A binder for this site on the DUF2087 domain-containing protein from Ruminococcus must satisfy two kinds of chemistry at close quarters. The largely helical surface presents nonpolar side chains, which favor burial, beside acidic and basic ones, which are costly to remove from water without a suitable partner. The binder examined here is a 119-residue nanobody. All structures and binding effects described come from computation, not measurement.

The target sequence is: MTDEKYIRKAENFYDKGKLISYPNKVPVRMIVLKRIAEKFEYGRKYTEKEVNRIIAEQILFSDVALIRRELYQNRFINRLPDCSEYWRE

The starting design is: EVQLVESGGGLVQPGGSLRLSCAASGFFLFIYNMSWVRQAPGKGLEWVSYINWDNDKTNYADSVKGRFTISRDNSKNTLYLQMNSLRAEDTASYYCARLRGGPFDPDVWGQGTLVTVSS

This is the structural model for those sequences.
Amino acid sequence: MTDEKYIRKAENFYDKGKLISYPNKVPVRMIVLKRIAEKFEYGRKYTEKEVNRIIAEQILFSDVALIRRELYQNRFINRLPDCSEYWRE
Amino acid sequence: EVQLVESGGGLVQPGGSLRLSCAASGFFLFIYNMSWVRQAPGKGLEWVSYINWDNDKTNYADSVKGRFTISRDNSKNTLYLQMNSLRAEDTASYYCARLRGGPFDPDVWGQGTLVTVSS
């Protein structure tokens, strides 16, 4: 029941399978971030440019850097301190 | 700290019921696929049940189908296993597991809770 409610709320933020805005509520944020994270392969390293491209394919707004930061801060992806490599965690 | 803690095990007669709980801390349970796995004394691990995070689809081992139900309550960050019509062969330590992806890719385990089904 509770799971279904958050997933339904998350669907309000999508148009034709792409995220149209970043939700305010934490549980809904975790859903949309997890869906984006699932586009990354485990065991693969990515440049920041590659990370940005993958994110950009999932969203209809311009702030790719916001989503990249949110994925990192919530531990869906990790990176070297100089941001030269990213990977899914 | 990411942690899973099982509870609800105990001694029960054949035909009885128990509900196991698995409390998650340090992460949101509702965005992970989850499984229950059991280990009978002196035996290997046996997968019991699975729930998909995104669509709530569930799967069960043939040995428990129709008797066990996996569920979760995201407001309590807790996974459950309802076990009905218990049999002696259900005697085991029961573990919940957080999965990276499919049902055989665990990355976090609990310590287990013992279920003994005996007259």

Residues are numbered sequentially along each chain, without an antibody numbering scheme. In the starting model, binder F28, F30 and I31 of CDR1 cover a nonpolar patch that includes target V26, P27, M30 and I31. In CDR2, W53 and D54 engage target E38 and R35, respectively. Framework R72 and N74 meet target D3, and R100 of CDR3 rests on target Y42. Every mutation is in the binder, and each mutant is compared with the working design, the best found up to that point.

For I31->Y, predicted binding deteriorates sharply. The binder's isoleucine nestles among target M30, I31, K34 and F76, while its backbone hydrogen-bonds to K34. The mutant has no reliable pose, and a plausible inference is that this enclosure suits the shape of isoleucine better than a long ring ending in a hydroxyl.

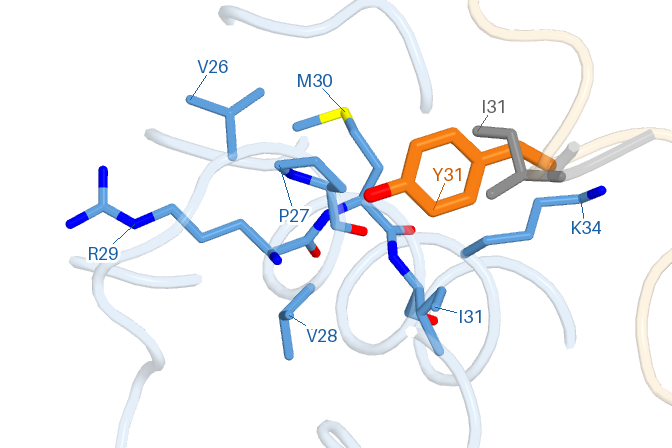
I31->Y, overlaid on the earlier pose near target M30, I31 and K34, with the old side chain gray, the new one orange and target residues blue. The close-ups each come from a single predicted structure, whose polar contacts are dashed; the description keeps to bonds found in a majority of the models.

The computed effect of I31->T/Y32->F is to weaken binding greatly. Threonine keeps the branching of isoleucine but brings a hydroxyl to the nonpolar patch. Phenylalanine removes the hydroxyl from binder Y32, a CDR1 residue that only grazes target K34. The model cannot place this mutant with confidence, and either mutation could be responsible.

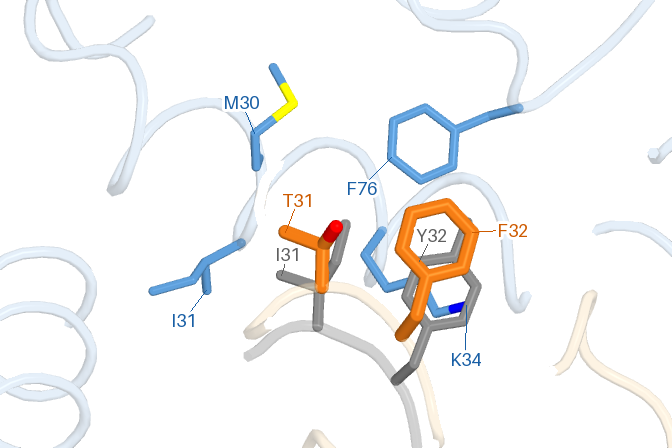
I31->T/Y32->F with target M30, I31, K34 and F76.

Introduced into the working design, F28->A/Y32->L severely impairs predicted binding. Alanine lacks the ring with which binder F28 covers target V26 and M30, and leucine replaces the neighboring aromatic at position 32. Lost nonpolar burial may contribute, but no dependable complex emerges and the two effects cannot be separated.

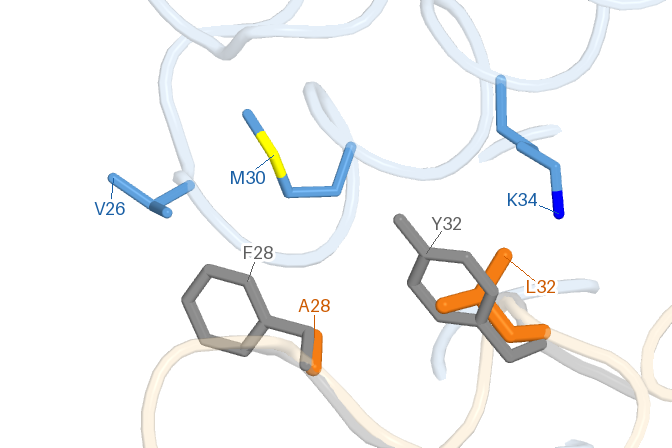
F28->A/Y32->L, overlaid on the earlier pose, with target V26, M30 and K34.

In this model, F30->I appears to leave the binder far worse at binding. The original ring lies against target P27 and I31, whereas the mutant's position on the target is uncertain. Both residues are hydrophobic, so shape is the likelier cause: isoleucine branches right beside the backbone and may fit the loop or the surface poorly.

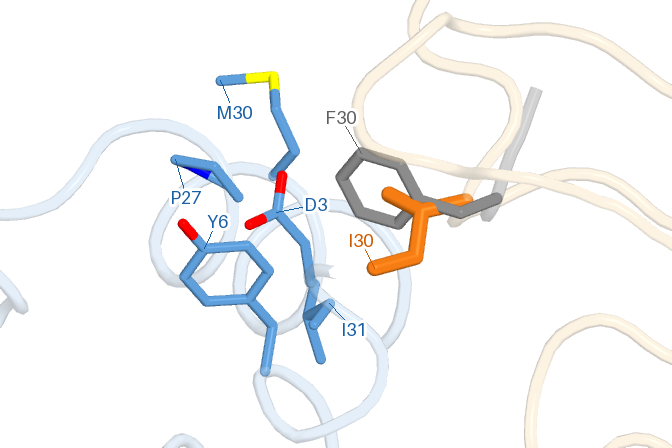
F30->I with target Y6, P27, M30 and I31.

The D54->F substitution is predicted to reduce affinity substantially. Binder D54 forms a salt bridge with target R35, which a phenyl ring cannot reproduce. The mutant finds no settled orientation, consistent with the arginine favoring a compact, negatively charged partner.

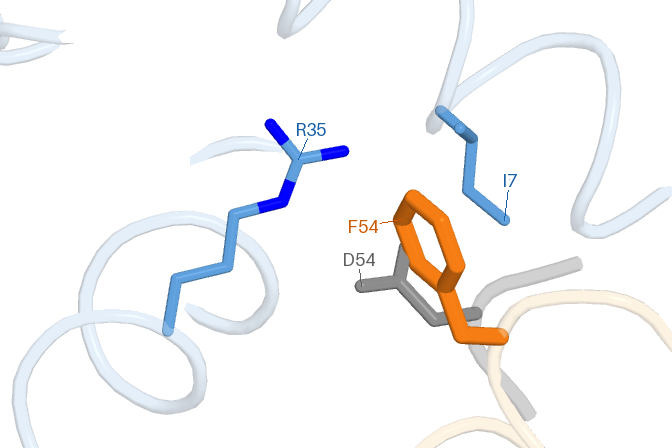
D54->F with target I7 and R35.

With the working design as the baseline, Y32->G/D56->I lowers expected affinity. Binder D56, in CDR2, lies close to the like charge of target D3, and isoleucine removes that charge. Glycine, however, strips position 32 of its side chain and may loosen CDR1. Without a trustworthy pose, neither contribution can be assessed.

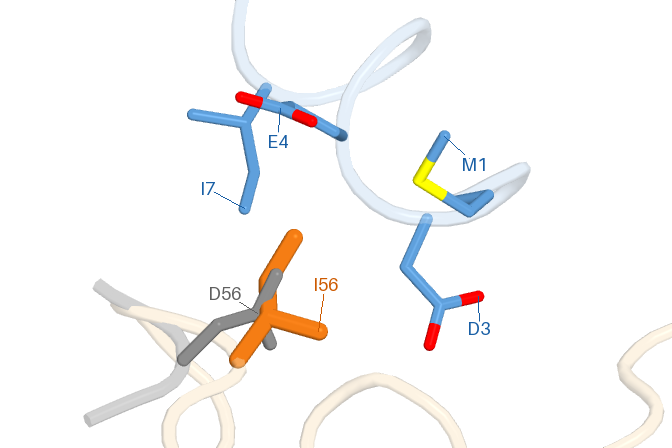
D56->I with target M1, D3, E4 and I7.

For I31->T/R100->E, computed binding falls steeply. Threonine again offers less nonpolar surface to target M30, I31 and F76, while glutamate shortens the side chain that rests on target Y42 and reverses its charge. The binding mode is unresolved. Both threonine mutants fare badly, but neither isolates that mutation.

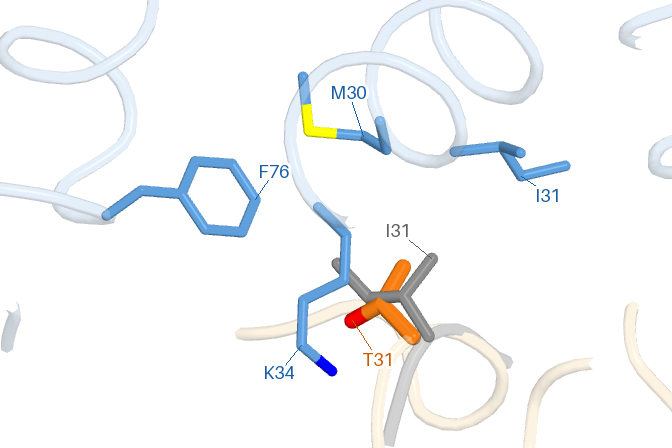
I31->T, overlaid on the earlier pose, with target M30, I31, K34 and F76.

The predicted effect of D54->I/L99->V is weaker binding. Isoleucine cannot maintain the salt bridge to target R35, and binder L99, in CDR3, has no persistent target contact to lose. The result agrees with the earlier replacement of D54, although the mutant is not reliably placed and valine could act indirectly through the loop.

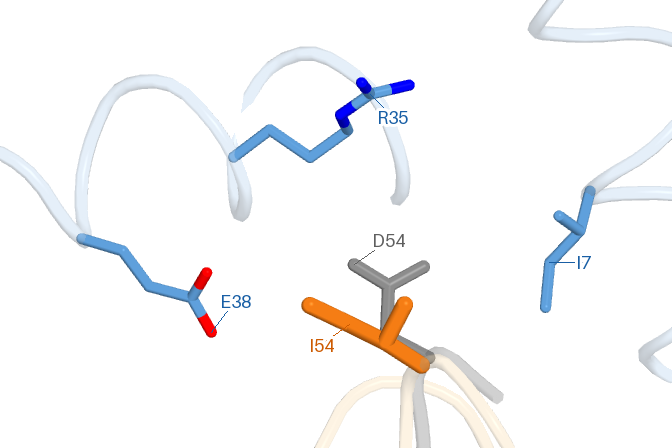
D54->I with target I7, R35 and E38.

Placed in the working design, Y32->L/W53->Y heavily impairs modelled binding. Binder W53 spreads over target I31, K34 and R35 and hydrogen-bonds to E38. Tyrosine is also aromatic and a hydrogen-bond donor, but its ring is smaller and its donor lies elsewhere. No convincing pose results, and the leucine at position 32 may share responsibility.

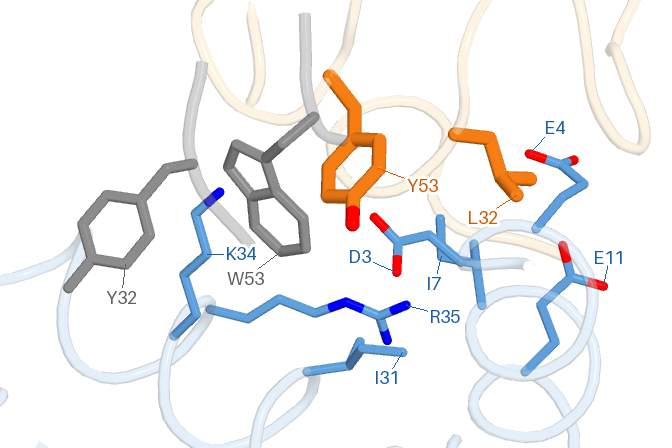
Y32->L/W53->Y with target I7, I31, K34 and R35.

In the model, I51->Q/D56->A leaves the binder better at binding the target. Position 51, in CDR2, has no lasting target contact as either residue. Alanine at 56 has none in this model either, but it removes the negative charge near target D3. Elsewhere, binder W53 gains packing against target E38, binder F28 loses contact with target V26, and binder D54 approaches the like charge of target E11.

Relief of repulsion is a reasonable explanation, if the earlier isoleucine at 56 was undermined by its shape or by the accompanying glycine. Neither mutation is tested alone, however, and both are carried forward in the new working design.

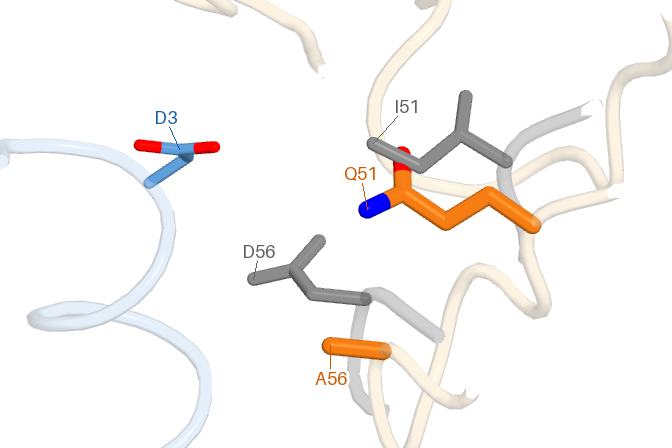
I51->Q/D56->A with target D3.

The I31->L/Y32->F pair reduces predicted affinity. Leucine retains packing on target M30 and I31 and the backbone hydrogen bond to K34, but no longer packs against K34 or F76. Phenylalanine brushes K34 much as tyrosine does, and binder N74 loses its hydrogen bond to target D3. The contacts suggest that even an isomer of isoleucine fills this site less completely, though the second mutation prevents firm attribution.

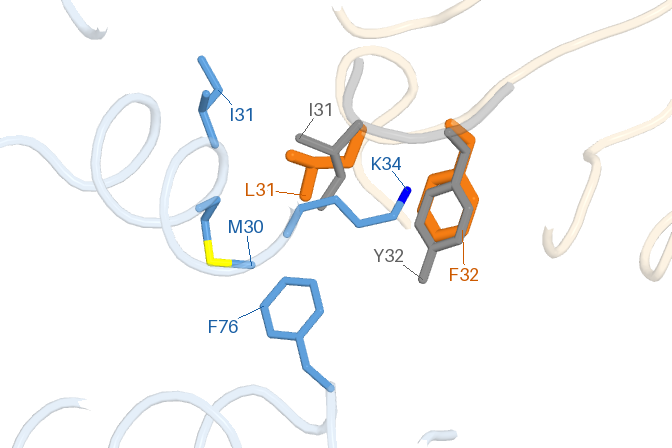
I31->L/Y32->F with target M30, I31, K34 and F76.

Relative to the working design, I31->F/Y32->S causes a large drop in computed affinity. A bulky ring replaces the isoleucine enclosed by target M30, I31, K34 and F76, and a small polar residue replaces the adjacent tyrosine. The pose becomes indeterminate. Crowding at position 31 would fit the earlier tyrosine result, but serine may also contribute.

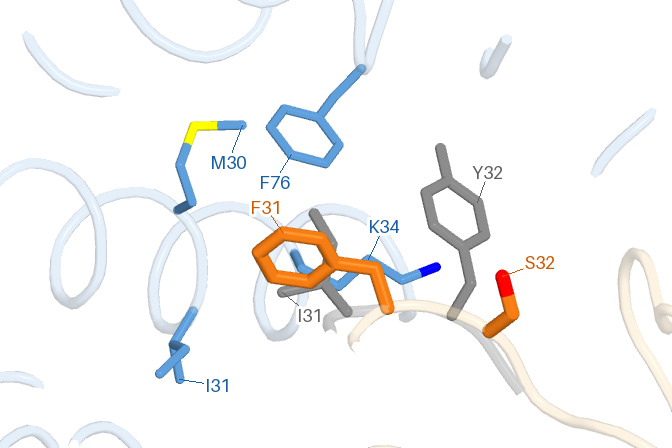
I31->F/Y32->S with target M30, I31, K34 and F76.

W53->I is expected to weaken binding greatly. The indole lies across target I31, K34, R35 and E38 and donates a hydrogen bond to the glutamate. Isoleucine offers neither the broad face nor the donor, and the model fails to settle on a complex. This single mutation suggests that hydrophobicity alone is insufficient here.

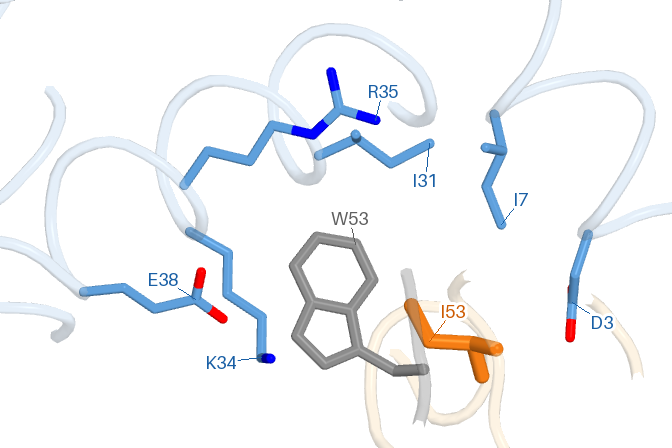
W53->I with target I31, K34, R35 and E38.

Swapped into the working design, F30->L strongly boosts predicted binding. At this stage the phenylalanine contacts target P27, M30 and I31. Leucine keeps P27 and I31, gives up M30, and reaches E4 and I7 near the target's N-terminus. The gain comes despite loss of the hydrogen bond from binder N74 to target D3.

Leucine branches one carbon farther from the backbone than isoleucine and is less bulky than phenylalanine, which may let it settle between these parts of the target. The isoleucine was tested before the CDR2 mutations, so that comparison is imperfect. L30 joins Q51 and A56 in the working design.

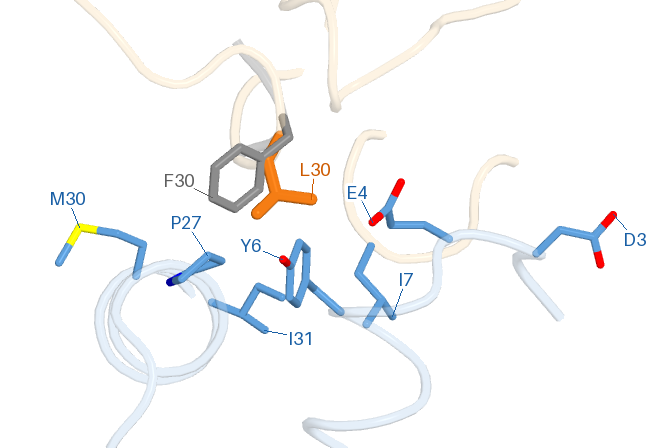
F30->L with target E4, I7, P27, M30 and I31.

In this model, Y32->D appears to make the binder much worse at binding. Aspartate turns a glancing contact with target K34 into a salt bridge, and binder L30 gains contact with target Y6. These gains do not explain the outcome. The tyrosine may support the conformation of CDR1, or the cost of desolvating aspartate may outweigh the new ion pair.

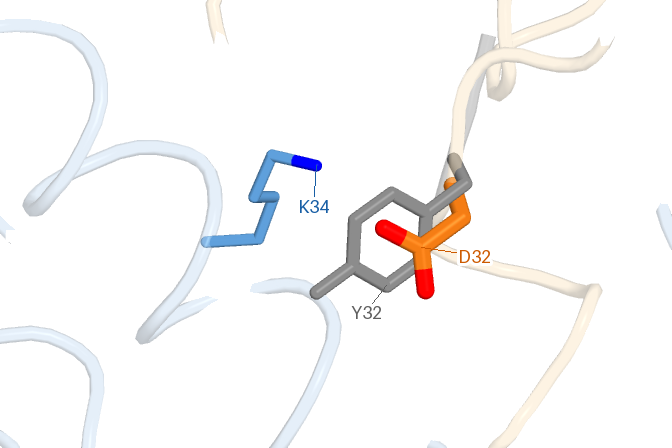
Y32->D with target K34.

The N55->R substitution markedly reduces predicted affinity. Binder N55, in CDR2, only skims target M1 and T2. Arginine forms a salt bridge with target D3, and binder L30 picks up target Y6, but the salt bridge between binder D54 and target R35 disappears. The exchange appears unfavorable, in keeping with the mutants that replace D54 directly.

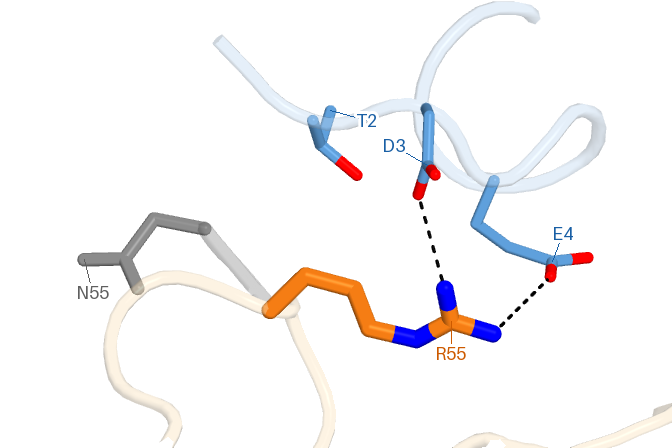
N55->R with target T2, D3 and E4.

Against the working design, L30->Y/Y32->N lowers computed affinity by a wide margin. Tyrosine hydrogen-bonds to the backbone of target P27 and packs on P27, M30 and I31, but forfeits E4 and I7. Asparagine remains in marginal contact with target K34. The return to a phenylalanine-like footprint at position 30 may explain the loss, although removing Y32 could also account for it.

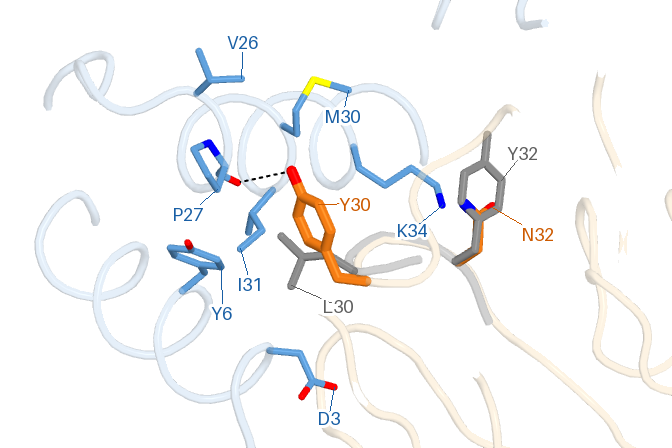
L30->Y/Y32->N with target V26, P27, M30, I31 and K34.

For F28->D/R100->L, predicted binding deteriorates severely. Aspartate puts a charge where the binder's ring covers target V26 and M30, and leucine replaces the long cationic side chain lying on target Y42. Both changes could be costly, but the mutant has no well-defined pose and their shares are unknown.

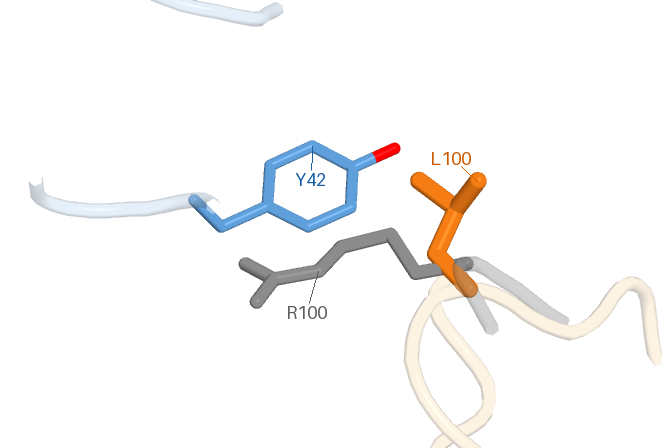
R100->L, overlaid on the earlier pose, with target Y42.

The best design overall carries F30->L/I51->Q/D56->A and is predicted to bind far better than the starting design.

Its sequence is: EVQLVESGGGLVQPGGSLRLSCAASGFFLLIYNMSWVRQAPGKGLEWVSYQNWDNAKTNYADSVKGRFTISRDNSKNTLYLQMNSLRAEDTASYYCARLRGGPFDPDVWGQGTLVTVSS

Its interface is modelled with confidence. Binder F28 covers target V26 and M30, W53 also reaches target I7, A56 touches target T2, and N74 hydrogen-bonds to target E4. Binder D54 keeps its salt bridge to target R35, while remaining near the like charge of E11.

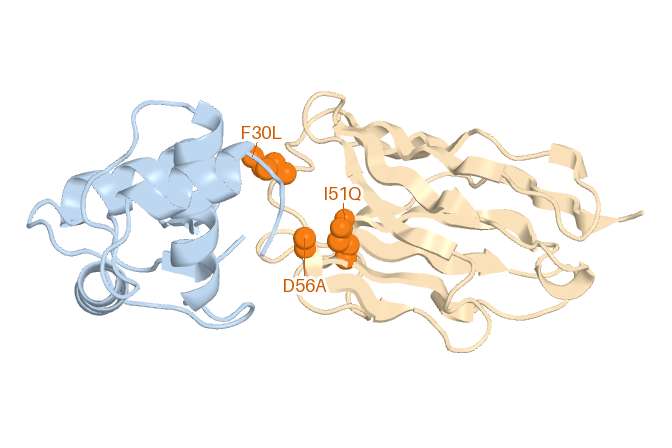
The whole final complex, with the target pale blue, the binder pale orange and the side chains that differ from the start as orange spheres.

The predictions favor a closely fitted nonpolar core with a few well-placed polar partners. Binder position 30 is best served by leucine, spanning target E4, I7, P27 and I31, and position 31 by isoleucine, set among target M30, I31, K34 and F76. Position 53 favors tryptophan, with its broad face and hydrogen bond to target E38, and position 54 favors aspartate opposite target R35. Y32 is worth retaining despite its slight contact. The case for F28, R100 and a small neutral residue at 56 alongside Q51 is weaker, since it rests on paired mutations.

The models argue against aromatic rings at 30 or 31, isoleucine at 30 or 53, and nonpolar replacements at 54. They also disfavor aspartate at 32 and arginine at 55, where a new salt bridge accompanies much weaker predicted binding.